# Minibinder design review: a GON domain-containing protein

An exposed loop tryptophan, in a site rich in aromatic side chains, was the most distinctive feature of this target, a GON domain-containing protein from the Terrabacteria group.

Target sequence: MEYISYCGLLCNECPVYIATARNDEQMKAKVAKEYSSERNQFSIEDINCYGCFWEGNKTSKMCGGCEIRNCAEEKEVKNCACCGDYPCRYITAHVPEESENRKRLDKIKASL

Starting design, an 87-residue minibinder: GKEIKYFILRKRKKNILITTRIEKENGKLRIFIKVLQYIKGKEIILEIKSAEVKGLDFDNLDADSIRKALREILGDVDSSYMVTKVN

In silico complex, binder last:
């Protein structure tokens, strides 16, 4: 029952997803403070993500313009490992080769 | 003490999801449910419910058992709902 996003992130391990799904205001406050910078301030209300496939994320301050998700949805793939162009320029630009997300997608592709 | 597990249920590529919190306390299980829909740029809470649950194995929760428990409370929860855990 793992939640694997288009880009290989395990949503069920993401602090934003966990805080949202648990409806934990204290967790949301901690995440908002950690993610905030001088140029981009996050509030508790901005910590609202039910995972990569949730329609509400398309207007989210956190990831509303995600090129990987937009491309994966247009191509109707389950995740980017299932795309014929994997690893494409979006993946190589945003998902580091040595990252757990990249390794997860590589493992999925090898199993196809 | 009180033990808690969380799950999200969603239909694939739908704008409806169900948040669940399952609490075990003193050998009794209680499930807390919120049904959400995304409409015209807004998240709308359609329903909030809770109920005591019998016949659910807290130590061996799987997708089918969670769907069955929710179907008894909400009615229309079938196999098209994907069940994911929350760590």
């Amino acid at each position: 029952m793992e939640y694997i996003s288009y880009c290989g992130l395990l949503c069920n391990e993401c602090p934003v997803y966990i805080a949202t799904a648990r409806n934990d205001e204290q967790m949301k406050a901690k995440v908002a403070k950690e993610y905030s910078s001088e140029r981009n301030q996050f509030s508790i209300e901005d910590i609202n993500c039910y995972g990569c496939f949730w329609e509400g994320n398309k207007t989210s301050k956190m990831c509303g313009g995600c090129e990987i998700r937009n491309c994966a949805e247009e191509k109707e793939v389950k995740n980017c490992a299932c795309c014929g162009d994997y690893p494409c320029r979006y993946i190589t630009a945003h998902v580091p080769e040595e990252s757990e997300n990249r390794k997860r997608l590589d493992k999925i592709k090898a199993s196809l | 003490g009180k033990e808690i597990k969380y799950f999200i249920l969603r239909k694939r590529k739908k704008n409806i999801l169900i948040t669940t919190r399952i609490e075990k306390e003193n050998g009794k299980l209680r499930i807390f449910i919120k049904v959400l829909q995304y409409i015209k740029g807004k998240e709308i809470i359609l329903e909030i419910k809770s109920a005591e649950v019998k016949g659910l194995d807290f130590d061996n929760l799987d997708a089918d058992s969670i769907r069955k428990a929710l179907r008894e409370i909400l009615g229309d929860v079938d196999s098209s709902y994907m069940v994911t855990k929350v760590n």

However plausible they seem, all structures and binding effects described here were computed, not measured.

In the starting model, binder strands 2 to 4 covered the target's Y50 and W54. Strands 1 and 5 and the binder's tail met the target's N-terminus and the helix bearing Y17, A21 and R22. Each variant was made from, and compared with, the best design so far, called the template.

## 1. K14M, L36V, T84R

Predicted affinity fell sharply with K14M, L36V and T84R. In strand 5, binder T84 had rested against target Y3 and hydrogen-bonded to Y17, while L36 in strand 3 had met target Y50. Arginine may have been too long, or valine too short, but the variant could not be placed reliably.

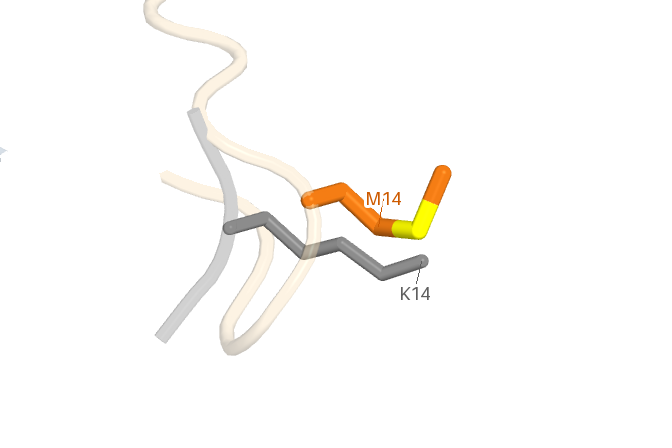
K14M is overlaid on the earlier pose, old side chain gray and new orange, with no target residue (blue in other close-ups) near enough to draw. The close-ups each come from a single predicted structure, whose polar contacts are dashed; the text counts only contacts that most of the models share.

## 2. N15K, T19N

The predicted effect of N15K with T19N was strongly negative. Binder loop residue N15 had grazed target W54 and E55, and T19 in strand 2 had leaned on target Y50. No dependable complex emerged, and those modest contacts did not explain so large a drop on this template.

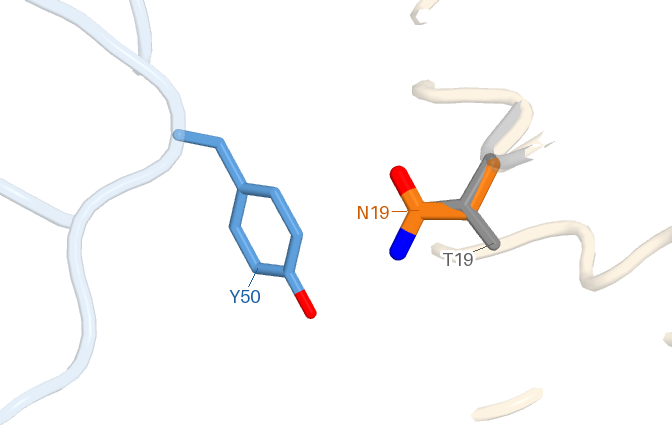
T19N is laid onto the earlier pose beside target Y50.

## 3. K13H, Q37M, T84L

The variant with K13H, Q37M and T84L greatly underperformed in silico, and its position on the target was uncertain. Binder K13 and Q37 had made little contact, so suspicion fell on T84L: leucine lacks the hydroxyl that had bonded to target Y17.

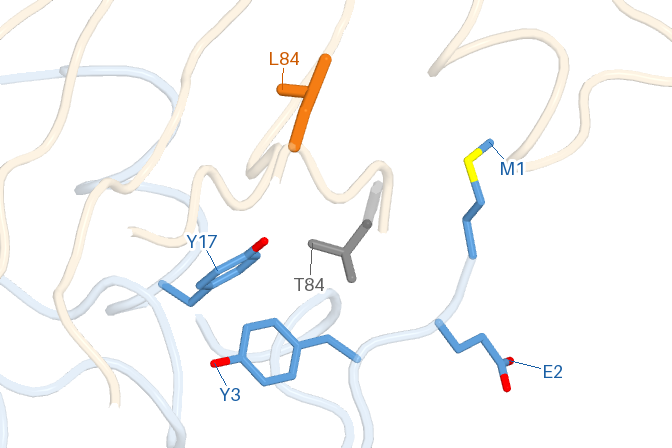
T84L is overlaid on the earlier pose among target M1, E2, Y3 and Y17.

## 4. L36E, E43G, K85L

L36E, E43G and K85L were predicted to destabilize the complex, whose arrangement became uncertain. Glycine removed the strand 4 carboxylate that had hydrogen-bonded to target N48 and W54, and glutamate put a charge where leucine had covered target Y50. Either could have been costly, as could altering K85 beside target M1.

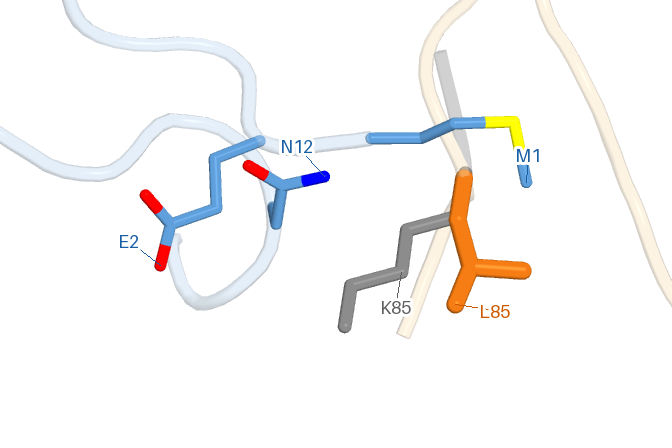
K85L is shown with target M1, E2 and N12.

## 5. Y38N, K85S

Y38N and K85S left predicted affinity about the same, and neither was kept. Binder N38 still reached target W54 and G56 but lost the tyrosine's contact with E55 and hydrogen bond to T59. Binder S85 retained the backbone pairing with target M1 and added hydrogen bonds to M1 and N12, so gains may have offset losses.

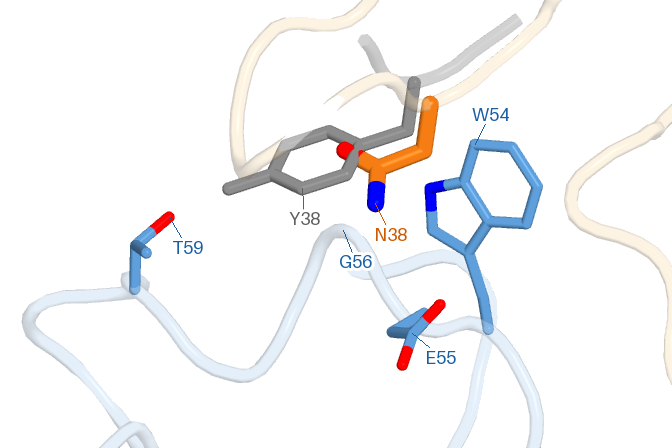
Y38N is shown beside target W54, E55, G56 and T59.

## 6. L17I, D62V, K85W

Predicted affinity was much lower with L17I, D62V and K85W. In strand 2, binder L17 had bridged target Y50 and W54, while K85 and, marginally, D62 had met target M1. Isoleucine's branching or tryptophan's bulk may have fitted poorly, though there was no trustworthy model to check.

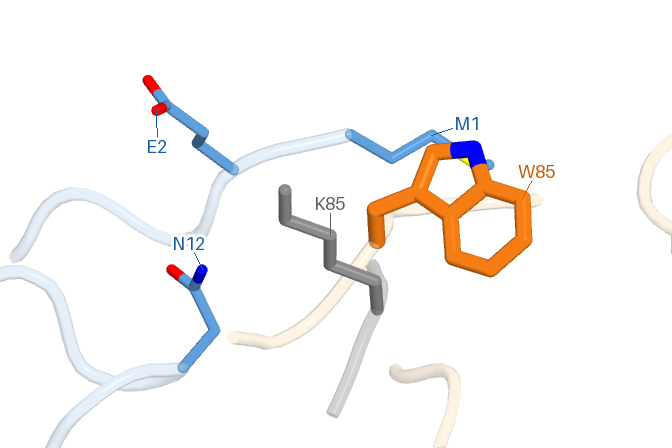
K85W is laid onto the earlier pose near target M1, E2 and N12.

## 7. T84I, V86M, N87Q

Together, T84I, V86M and N87Q had a large negative predicted effect. Binder V86 had nestled against target Y17, I18 and A21, and N87 had hydrogen-bonded to target N12 and R22. The variant found no convincing placement, perhaps because every new side chain was larger and the hydroxyl at 84 was gone.

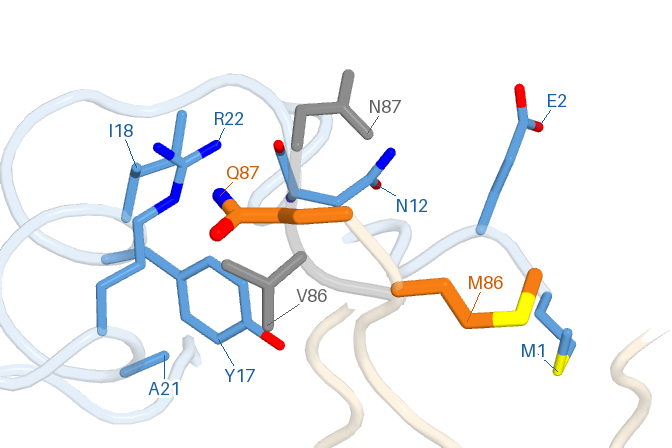
N87Q and V86M are overlaid on the earlier pose near target N12, Y17, I18, A21 and R22.

## 8. Y6I, K85V

With Y6I and K85V, predicted affinity rose, and this variant became the template. In strand 1, binder I6 lay against target R22 as the tyrosine had. Binder V85 only brushed target M1 and N12, without the earlier backbone pairing. Elsewhere, binder R12 gained a hydrogen bond to the backbone of target V77, while T84 lost its bond to target Y17. These contacts did not clearly explain the gain, though valine's preference for strands may have helped.

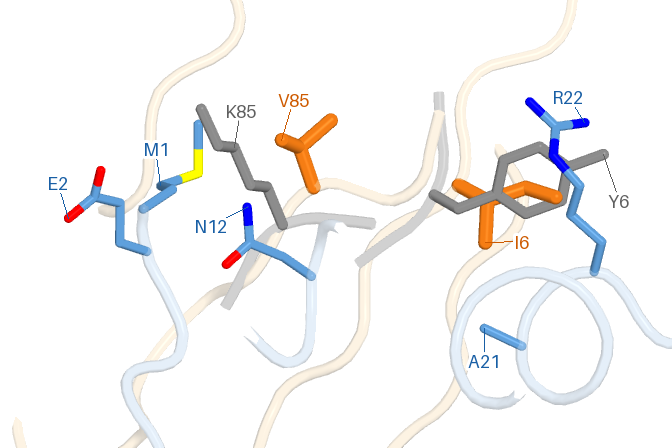
K85V and Y6I are shown with target M1, E2, N12, A21 and R22.

## 9. R10Q, Y38F

R10Q and Y38F were predicted to stabilize the complex, and both were carried forward. In strand 1, binder R10 had lain across target Y3 and F53; the shorter, neutral glutamine stayed against Y3 and hydrogen-bonded to it. In strand 3, F38 kept the ring's contacts with target W54, E55 and G56 without the bond to T59, suggesting that the hydroxyl was dispensable. Binder N15, A63 and M82 also gained contacts, and neither substitution could be credited alone.

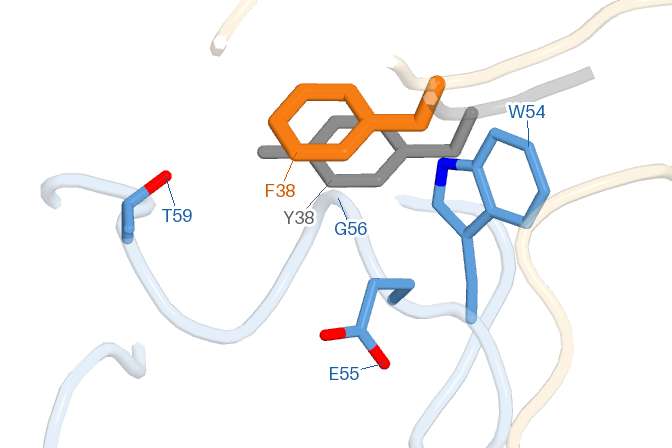
Y38F is shown against target W54, E55, G56 and T59.

## 10. I8F, Q10E

Predicted affinity fell steeply after I8F and Q10E. Binder F8 reached beyond target A21 to Y17 and Y50, so added contact was no guarantee of improvement. Binder E10 kept the hydrogen bond to target Y3 but no longer rested against it, and E43 lost its bond to target N48. Crowding by the ring or a partly buried charge may have been responsible.

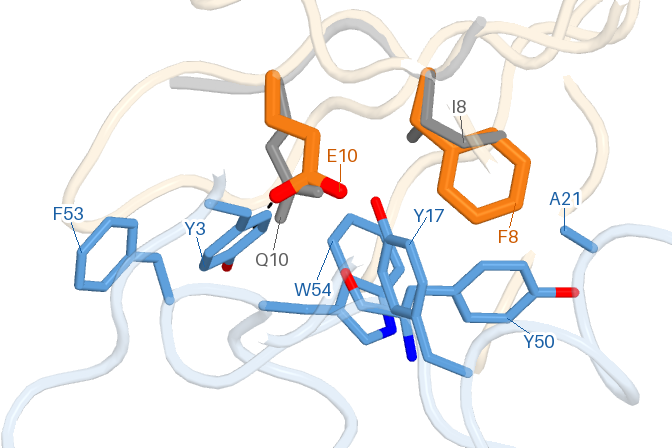
Q10E and I8F are shown among target Y3, Y17, A21 and Y50.

## 11. N15H, L36P

N15H with L36P was predicted to destabilize the complex severely, leaving no reliable arrangement. Binder N15 had touched target E55, and L36 had covered target Y50. Proline lacks the amide hydrogen used in sheet pairing, so distortion of strand 3 was a plausible cause.

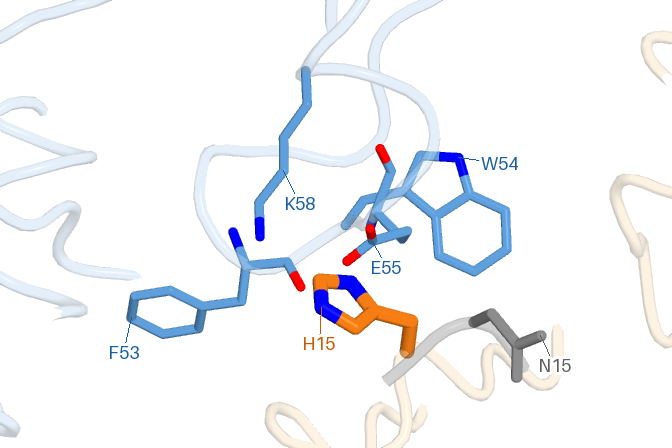
N15H is laid onto the earlier pose near target F53, W54, E55 and K58.

## 12. I6Y, Q37K, F38Y

Combining I6Y, Q37K and F38Y gave lower predicted affinity. Binder Y6 still met target R22, but K37 lost a faint contact with target W54, and Y38 no longer reached target E55. Binder N15, L36 and E43 also lost contacts, which suggested loosening around the target's tryptophan.

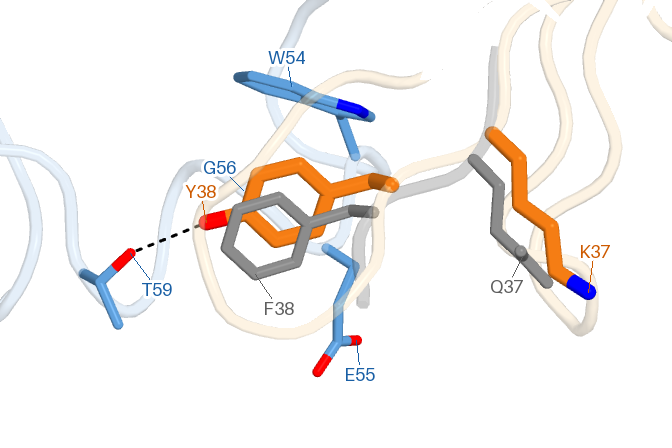
F38Y and Q37K are shown beside target W54, E55, G56 and T59.

## 13. L61A, V83L

The predicted effect of L61A and V83L was roughly neutral, so the template stood. In strand 5, binder L83 met target M1 as valine had, while A61 gave up a marginal contact there. New contacts with target Y50 and Y17 may have balanced those lost between binder F7 and target M1 and between binder E43 and target W54.

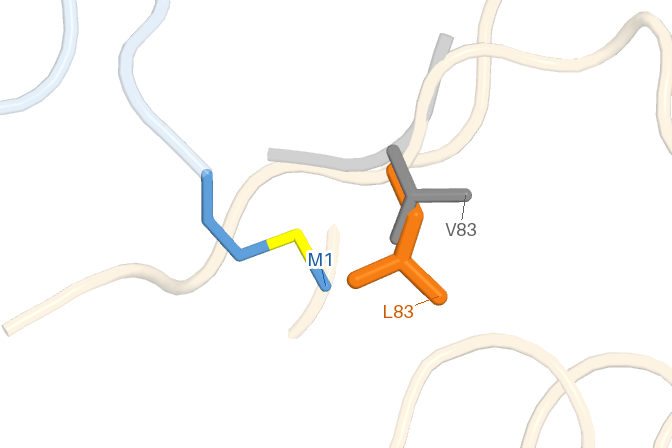
V83L is shown next to target M1.

## 14. N15K, F38Y, V85K

A variant carrying N15K, F38Y and V85K underperformed by a wide margin in silico. The binder adopted a different pose: residue 38 left target W54 for P96, S99 and N101, residue 85 traded its backbone pairing with target M1 for a bond to R89, and residue 15 disengaged. Two substitutions undid earlier retained changes, hinting that F38, V85 or both favored the original site.

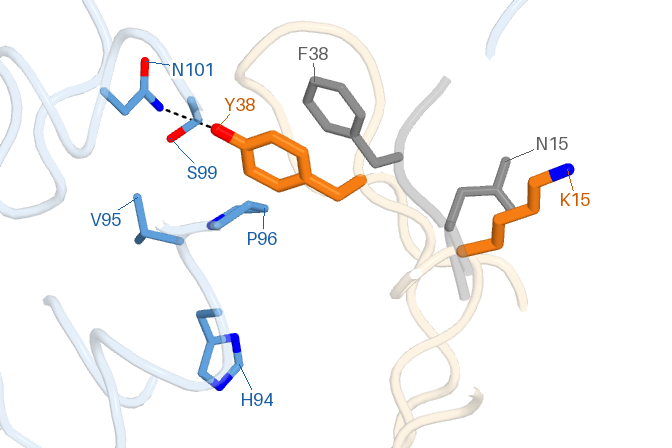
F38Y and N15K are shown with the old binder laid onto the new pose, near target P96, S99 and N101.

## 15. R12E, F38L, D62E

R12E, F38L and D62E had a negative predicted effect. Binder loop residue R12 had touched target F53 and K78 and hydrogen-bonded to the K78 backbone; glutamate, whose carboxylate cannot donate such a bond, kept only F53. Binder L38 met target Y50 and W54 but gave up E55 and G56. Either loss could have mattered, whereas position 62 stayed peripheral.

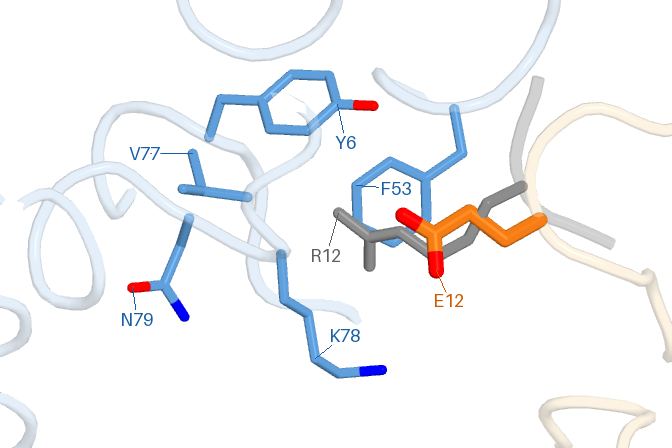
R12E is shown with target Y6, F53, V77, K78 and N79.

## 16. F7W, K13I, I16Q

With F7W, K13I and I16Q, predicted affinity was far lower. In strand 1, binder W7 only skimmed target M1, which phenylalanine had rested against, and binder A63 and V83 lost that methionine too. Binder I13 settled against target Y6, and position 16 stayed marginal. The larger ring may have disrupted the cluster around M1, though its effect was not isolated.

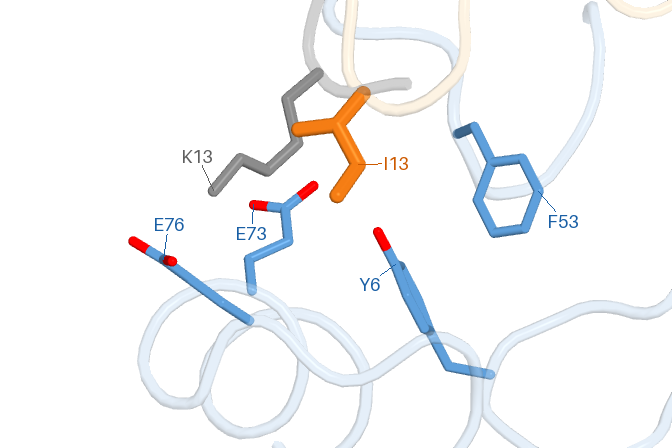
K13I is shown among target Y6, F53, E73 and E76.

## 17. I6Y, N15K, T19N

The combination of I6Y, N15K and T19N outperformed the template in silico and replaced it. Binder Y6 and K15 preserved contacts with target R22 and E55, respectively, and lysine plausibly suited its acidic neighbor. Binder residue 19 exchanged a glancing contact with target Y50 for a hydrogen bond to the A21 backbone, while I8 gained target Y17 and Y50. N15K and T19N had fared very poorly in variant 2, which also had tyrosine at 6, so their value apparently depended on some or all of Q10, F38 and V85.

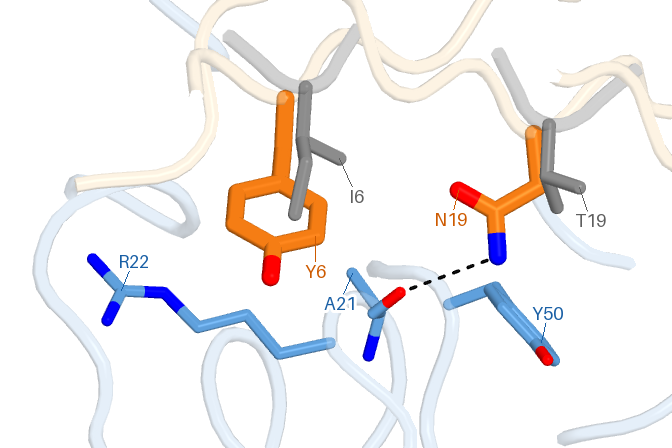
I6Y and T19N are shown with target A21, R22 and Y50.

## 18. R12D, F38Y, V85F

R12D, F38Y and V85F were predicted to destabilize the complex greatly. The pose shifted, and none of the new residues held a consistent contact. Binder R12 had hydrogen-bonded to target Y6 and the V77 backbone, a role that short, acidic aspartate was unlikely to fill. Also gone were F38's contact with target W54, V85's pairing with target M1 and the salt bridge from binder K13 to target E76.

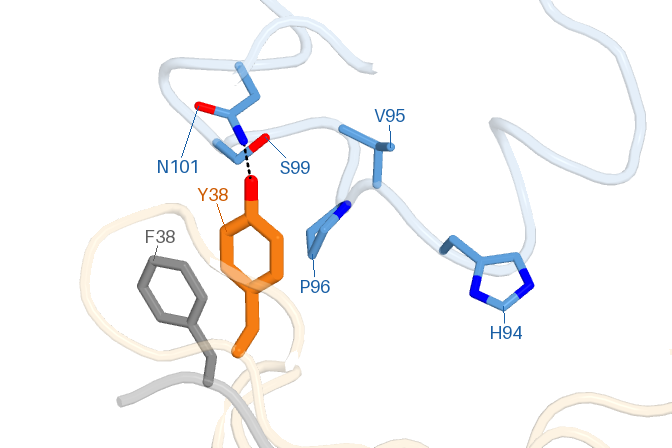
F38Y is shown with the old binder laid onto the new pose, beside target H94, V95, P96, S99 and N101.

## 19. T84L, V86W, N87W

Predicted affinity fell markedly with T84L, V86W and N87W. In a shifted pose, binder L84 lost target Y3 and Y17, W86 left the target helix for M1, and W87 lost the bonds to target N12 and R22. As in variant 7, larger side chains seemed to overfill this part of the interface.

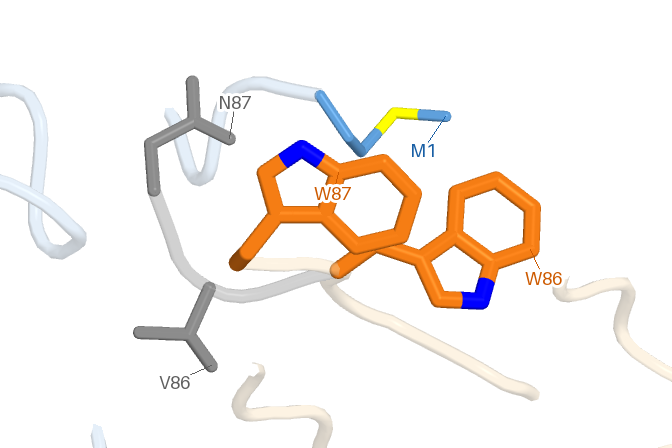
V86W and N87W are shown near target M1, with the old binder laid onto the new pose.

## The resulting design

Variant 17 was the best overall, with a confidently modelled interface and far higher predicted affinity than the start. It carried R10Q, N15K, T19N, Y38F and K85V, with position 6 back at tyrosine.

Final sequence: GKEIKYFILQKRKKKILINTRIEKENGKLRIFIKVLQFIKGKEIILEIKSAEVKGLDFDNLDADSIRKALREILGDVDSSYMVTVVN

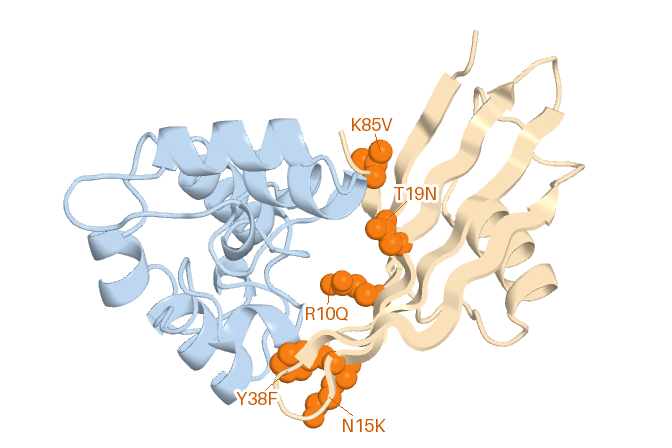
The final complex is shown with the target pale blue, the binder pale orange and side chains that differ from the start as orange spheres.

## What the predictions favored

Around target Y50 and W54, the predictions favored hydrophobic binder residues L17, L36 and F38, edged by hydrogen-bonding E43. Target M1 was best accommodated by binder F7, A63, I66 and a valine or leucine at 83, with backbone pairing from V85. Along the target helix, the preferred binder residues were compact T84 with its hydroxyl, aliphatic I8 and V86, and the amides N19 and N87. Neutral Q10 suited target Y3, while basic R12, K13 and K15 complemented the target's backbone and glutamates at the rim.

Variants with more bulk at binder positions 7, 8, 84, 86 or 87, acids at 10, 12 or 36, proline at 36 or glycine at 43 were disfavored, as was every variant restoring tyrosine at 38. Because substitutions always came in groups, these preferences remained inferences, and positions 15 and 19 showed how much they could depend on the rest of the binder.